Q: What is the target?

A: A Pedobacter protein of the 4-phosphopantetheinyl transferase family, or possibly one domain of it. All structures and binding effects here are computed, not measured.

Q: The target sequence is MLGNDIVDLQLAAKQSNWRRKGYLQKIFTEQEQDLIADAENQDQMVWLLWSMKEAAYKIVNIEIGERFYRPKSFECIPNFSEHLIKGKATYEDLELDTVSELNENFANTTATSEQNRKLEHYLLNNPNTYIEDFNKNSFQFRLVKNEANLPTIQDILTEEYGPASVSHHGRYVSIVHPSQFEPV

The starting minibinder, our first template, is QYEIYPDWDDDDDDLLDDLIAFIDTLIFGSPFRDDFDDPDDIVIFHFTDDIVIKFAGGEIYVINKARGRVAILDERYTDADDNDEAIEELFQ

A model of the two together, with the target as the first chain:
């Protein structure tokens, strides 16, 4: 399974007063609050950690089959050793791998429950036309919505369907799907 | 229509600050917004016995039943300071 989340940092800065008293304590674990406090860029760390929680939630929501709201139940630990940020998101006994891209414009995170699965990543800029834009530029895959109005990916040649995850915020649409649709 | 009872840590903190933090998370990253792009979907959060939040069609209705007050927030055009002011007025 996979999930993703993208945060437009410019828009998020207008939408949130995360420095307000008690705010971080309600959303983030003590360890995450320490990461934010020690960060060189605290705004980026807040939205990175939030994007990790949201990406992980998409997987857990499917596993449980229920909508719920418990952000502190997801504990996220990013690792900044490389150009891409590799991390872990933990919910109860479930541990998920995350990969994030973080810059001045966005925090873009993908969570997976399957190790070493190759993923295809796309970044688009119009939430109203992203399906048309994807399908116009892809010769291998077709993005469609299923009967539940959820995004799925189709291999054009085999006509087989696979999972997809779509997130949009502000200027950005992030799309992720597996390179191969067979479960590992 | 969906009804959620959030598992929100309600210790000795200020209810107003808790409510502001909760609503901010609905505006900038609600999981149901990415999964459900249907404007007809209605989500109701029972934050406390007296505080109910209704998310419908890109609008957030924050209802303080104890005081009979309602704030209406639009996630698309909101500024955090304007939202905080509107939420603060629910308790005046």
């Amino acid at each position: 399974m996979l999930g993703n989340d993208i945060v437009d940092l410019q828009l998020a800065a207008k939408q949130s007063n995360w420095r307000r008293k008690g705010y971080l304590q309600k959303i983030f674990t003590e360890q995450e609050q320490d990461l934010i406090a020690d960060a060189e860029n605290q705004d980026q760390m807040v939205w990175l950690l939030w994007s990790m929680k949201e990406a992980a939630y998409k997987i857990v929501n499917i596993e449980i089959g229920e909508r719920f709201y418990r952000p502190k139940s997801f504990e996220c630990i990013p690792n900044f050793s490389e150009h891409l940020i590799k991390g872990k998101a933990t919910y109860e006994d479930l541990e998920l791998d995350t990969v994030s891209e973080l810059n001045e414009n966005f925090a873009n995170t993908t969570a997976t429950s399957e190790q070493n699965r190759k993923l295809e990543h796309y970044l688009l800029n119009n939430p109203n036309t992203y399906i048309e834009d994807f399908n116009k530029n892809s010769f291998q895959f077709r993005l469609v919505k299923n009967e539940a109005n959820l995004p799925t990916i189709q291999d054009i040649l085999t006509e087989e369907y696979g999972p997809a995850s779509v997130s949009h915020h502000g200027r950005y649409v992030s799309i992720v799907h597996p390179s191969q649709f067979e479960p590992v | 229509q969906y009804e959620i009872y959030p598992d929100w840590d309600d210790d000795d903190d200020d209810l107003l600050d808790d409510l502001i933090a909760f609503i901010d998370t609905l505006i900038f990253g609600s999981p149901f917004r990415d999964d459900f792009d249907d404007p007809d979907d209605i989500v109701i959060f029972h934050f406390t016995d007296d505080i109910v939040i209704k998310f419908a069609g890109g609008e957030i209705y924050v209802i303080n039943k104890a005081r009979g007050r309602v704030a209406i927030l639009d996630e698309r055009y909101t500024d955090a300071d304007d939202n905080d002011e509107a939420i603060e007025e629910l308790f005046q």

Where does it sit?

A: Its first helix and nearby loops lie against target Q15, Y23, I27, W47, W50 and Y69, among the positively charged R20, K26 and R67.

Q: Binder I4, in the first strand, grazes target R67. Is predicted binding lost with I4E?

A: No, it's preserved. Glutamate also only brushes R67, so its charge apparently finds little use. The template stays.

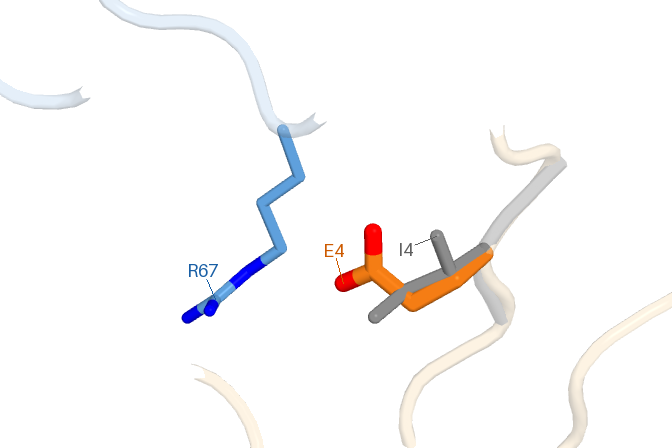
I4E beside target R67, with the old side chain gray (overlaid on the new model), the new one orange and the target blue. Throughout, dashed lines are the polar contacts of just the one model drawn; a bond that most other predictions lack is treated as absent in the text.

Q: Binder D13 and D37 form salt bridges with target K26 and K145, D24 hydrogen-bonds to target N17's backbone, and F32 rests on target R67. Suppose D13P, D24Y, F32L and D37S were present. Would predicted binding be poorer?

A: Yes, poorer, and the candidate cannot be placed reliably. Removing acids from beside a basic surface may hurt, but no single edit can be blamed. The template stays.

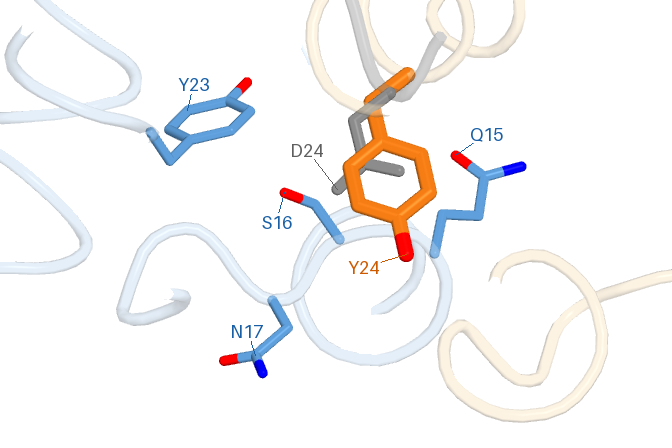
D24Y with target Q15, S16, N17 and Y23.

Q: Binder loop residue D7 lies against target R70. Say whether D7Q raises predicted binding.

A: It doesn't; binding is flat. Glutamine keeps the contact and hydrogen-bonds to R70, suggesting that a neutral polar group serves as well as an acid. It isn't kept.

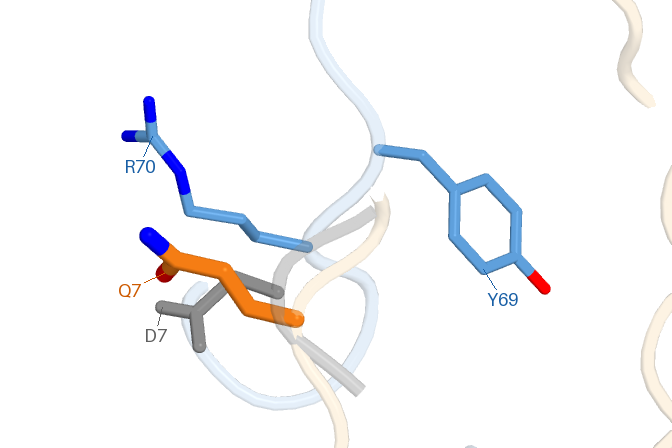
D7Q with target Y69 and R70.

Q: Binder G29, just past the first helix, skims target W50 and E54. Is G29S harmful or helpful to the modelled complex?

A: Helpful, and this becomes the template. Serine only lightly touches target E54 and Y69, while binder F28 gains contact with target A12. The contacts explain little; serine may steady a loop that glycine left flexible.

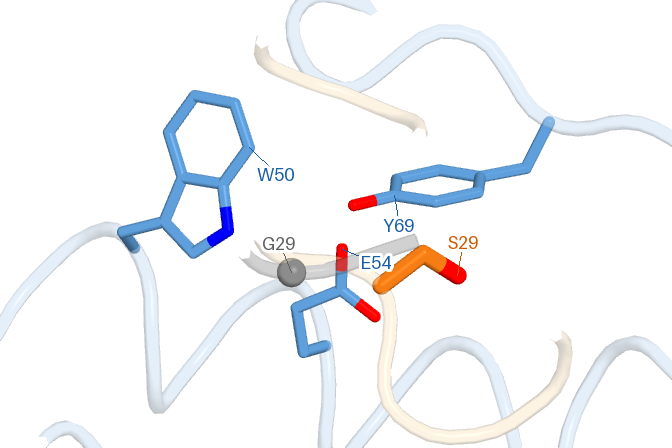
G29S with target W50, E54 and Y69.

Q: Binder loop residue D12 grazes target K26. In the model, does D12Y tighten or loosen the complex?

A: It loosens it, so the edit is dropped. Tyrosine finds no lasting contact. The aspartate may have helped by attracting the lysine from a distance.

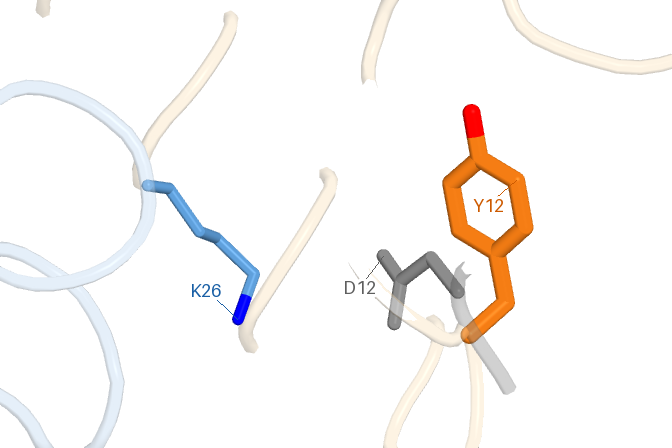
D12Y with target K26.

Q: Binder D24 hydrogen-bonds to target S16 and Y23, and D84 bonds to target N17 and R20. Binder I27 and F32 brush target Q15 and R67. Is predicted binding lost with D24N, I27L, F32Y and D84A?

A: Yes, binding declines, and the template stays. Binder N24 merely touches target S16, and A84 cannot form the salt bridge to R20. L27 still grazes Q15, while Y32 bonds to target F68's backbone. The lost polar bonds are a plausible cause, though the edits aren't separated.

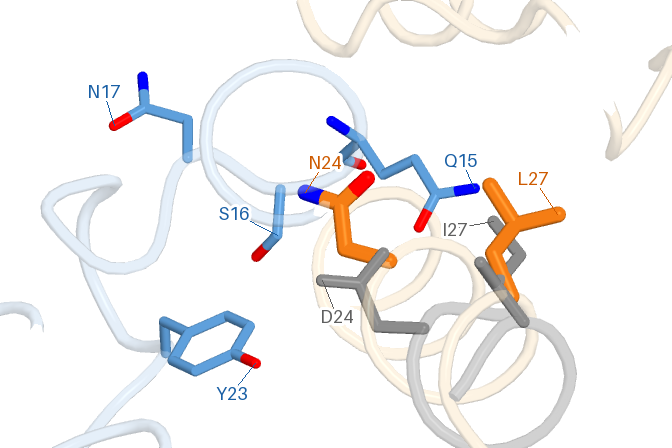
D24N and I27L with target Q15, S16, N17 and Y23.

Q: Binder loop residue E75 hydrogen-bonds to target Q15 through its backbone. Suppose E75T were present. Would this be a poorer binder in the model?

A: No, about as good as before. Threonine retains the bond, presumably because it needs no particular side chain. The edit isn't kept.

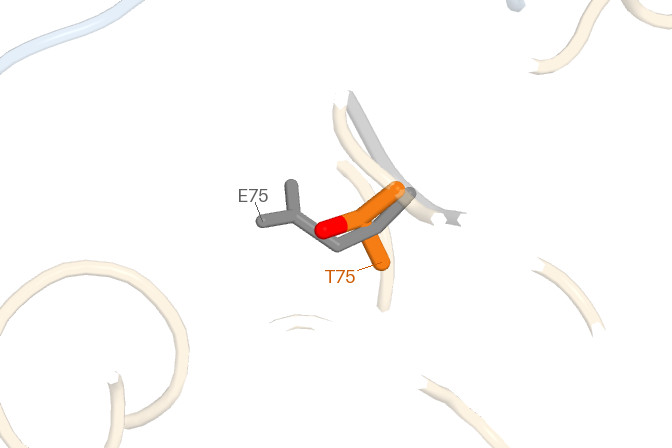
E75T, with no target residue near enough to draw.

Q: Binder loop residue T78 lightly touches target K14 and Q15. Say whether T78Y raises predicted binding.

A: It doesn't; binding is flat. The ring settles against Q15, but binder A80 loses contact with target Q15 and N17, perhaps cancelling the gain. The template stays.

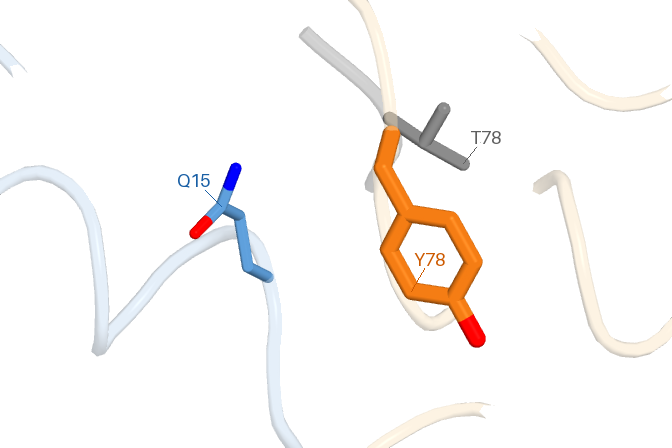
T78Y with target Q15.

Q: Binder F28, ending the first helix, nestles among target A12, Q15, S16, W47, W50 and H169. Is F28V harmful or helpful to the predicted complex?

A: Neither; roughly neutral, and it isn't adopted. Valine still reaches A12, Q15 and W47, and its backbone bonds to H169. This pocket apparently doesn't require a ring.

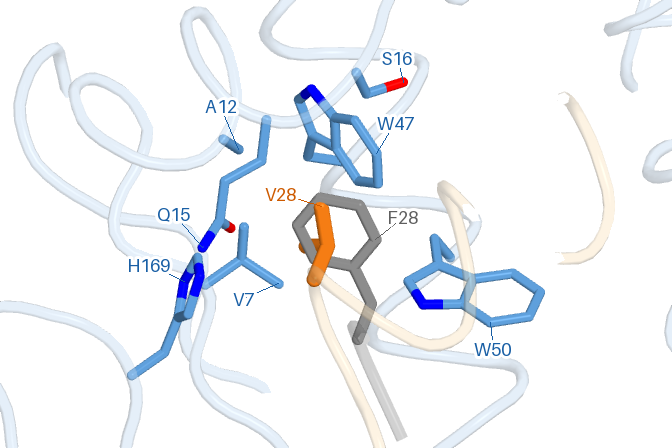
F28V with target A12, Q15, S16, W47, W50 and H169.

Q: Binder A21, in the first helix, touches target K26 and I27. In the model, does A21I tighten or loosen the complex?

A: It tightens it, giving a new template. Isoleucine lies against target G22, Y23 and K26, and binder D24 gains a salt bridge to target R20. The larger hydrophobic side chain probably fills space that alanine left open.

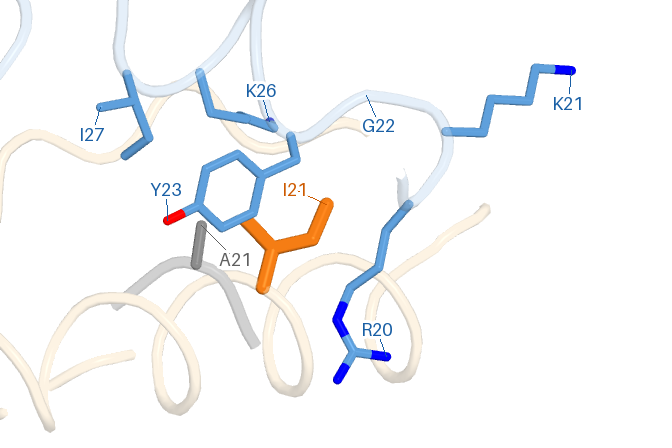
A21I with target R20, G22, Y23, K26 and I27.

Q: Binder T25 contacts target Y23, I27, W50 and Y69, and F28 occupies its pocket. Binder P31 rests on target Y57, and A80 touches target K14 and S16. Is predicted binding lost with T25S, F28Q, P31S and A80V?

A: No, it's gained, and all four enter the template. Binder S25 keeps threonine's hydrogen bonds to Y69, and Q28 bonds to target Q15 while lying against W47 and W50. Binder S31 makes backbone bonds to target E54 and R67, and V80 adds contact with target Q15 and N17. Better hydrogen bonding and a closer fit may both contribute, but no edit earns individual credit.

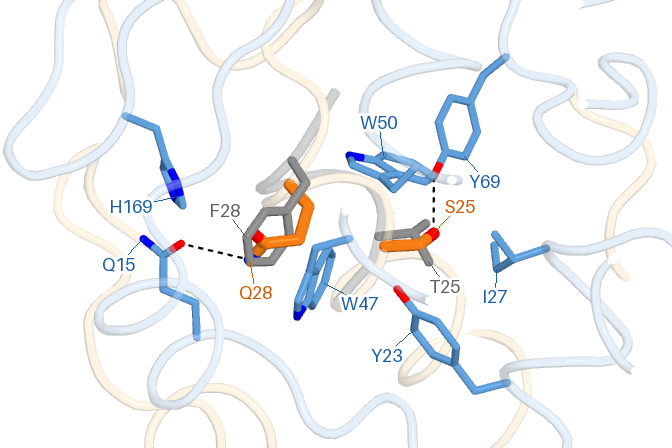
F28Q and T25S with target Q15, Y23, I27, W47, W50 and Y69.

Q: Binder loop residue W8 leans on target K26, I27 and Y69, with a backbone bond to K26. Suppose W8F were present. Would predicted binding be poorer?

A: No, about as good as before. Phenylalanine loses Y69 but keeps the rest, so a smaller ring seems sufficient. The template retains tryptophan.

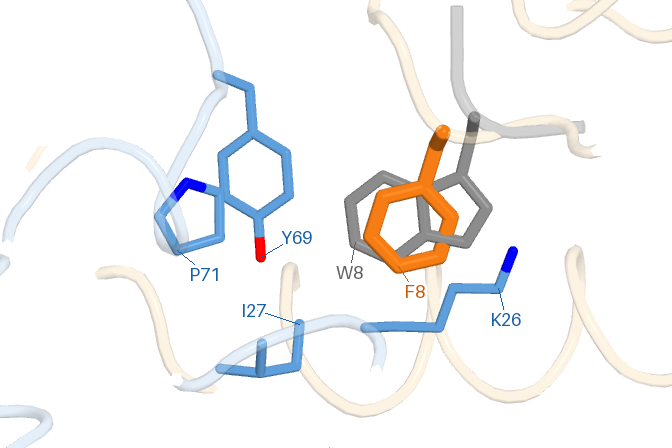
W8F with target K26, I27, Y69 and P71.

Q: Binder Q28 hydrogen-bonds to target Q15 and sits against S16, W47 and W50. Say whether Q28H raises predicted binding.

A: It doesn't; binding is flat, and glutamine stays. Histidine trades the Q15 hydrogen bond for packing against target A12 and Q15. As with valine, the pocket seems accommodating.

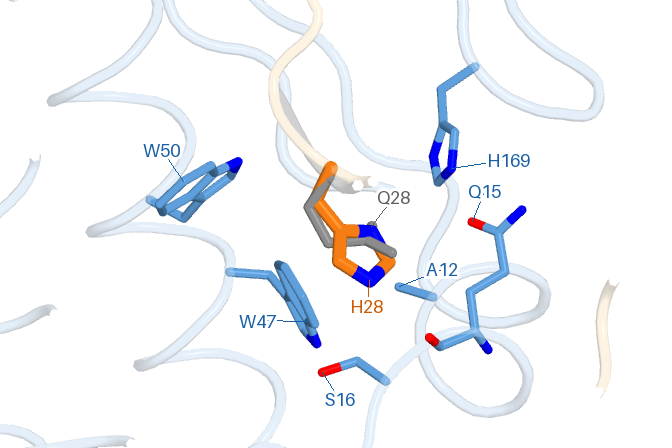
Q28H with target A12, Q15, S16, W47, W50 and H169.

Q: In the binder's loops, F36 contacts target Y130, K145, V166 and H168. Binder D37 and D79 graze target N149 and K14, and D35 has no regular partner. Are D35T, F36Y, D37Y and D79S together harmful or helpful in the model?

A: Neither; roughly neutral, and the template stays. Neither tyrosine holds a contact, while T35 brushes target R67 and S79 still grazes K14. Losing F36's contacts without a penalty suggests they are dispensable, unless another edit compensates.

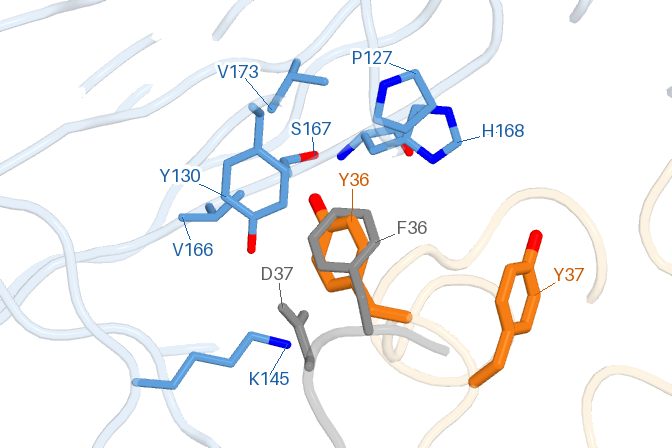
F36Y and D37Y with target Y130, K145, V166, S167 and H168.

Q: Binder Y2, in the first strand, lies against target R67. In the model, does Y2F tighten or loosen the complex?

A: Neither; the modelled complex is about as tight. Phenylalanine keeps the contact, so the hydroxyl seems unnecessary. The edit isn't kept.

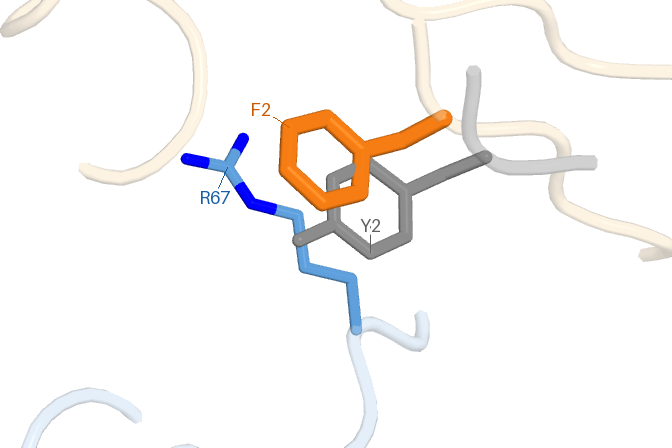
Y2F with target R67.

Q: Which design is best overall?

A: The template carrying A21I, T25S, F28Q, G29S, P31S and A80V. It is predicted to bind far better than the start, with a confidently modelled interface.

Its sequence is QYEIYPDWDDDDDDLLDDLIIFIDSLIQSSSFRDDFDDPDDIVIFHFTDDIVIKFAGGEIYVINKARGRVAILDERYTDVDDNDEAIEELFQ

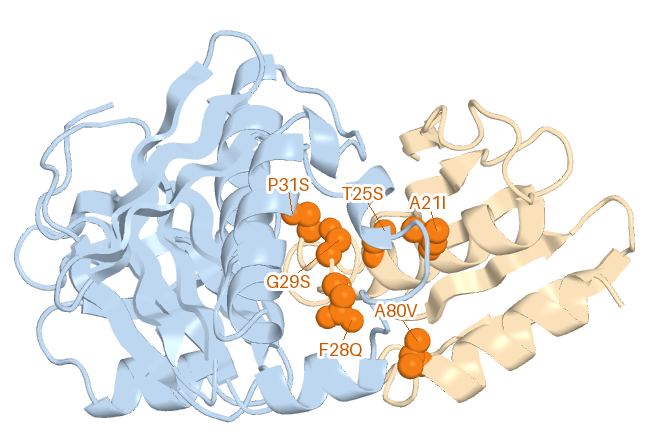
The final complex, with the target pale blue, the binder pale orange and side chains that differ from the start as orange spheres.

Q: What does this target want from a binder?

A: The predictions favor an interface built on the binder's first helix and the loop after it. They prefer isoleucine to alanine at 21, against target Y23 and K26, and serine to glycine at 29, near target E54. Binder F22, a small hydroxyl side chain at 25, and L26 engage target Y69. Serine at 31 and valine at 80 are supported only as part of a group.

Binder position 28 accepts varied side chains beside target W47 and W50, and either ring tried works at 2 and 8. Acids at binder 24 and 84 pair with target R20, and those at 10 and 18 with target K26. Avoid stripping acid from this face, particularly at 12 or in combinations including 24, since those candidates are predicted to bind worse.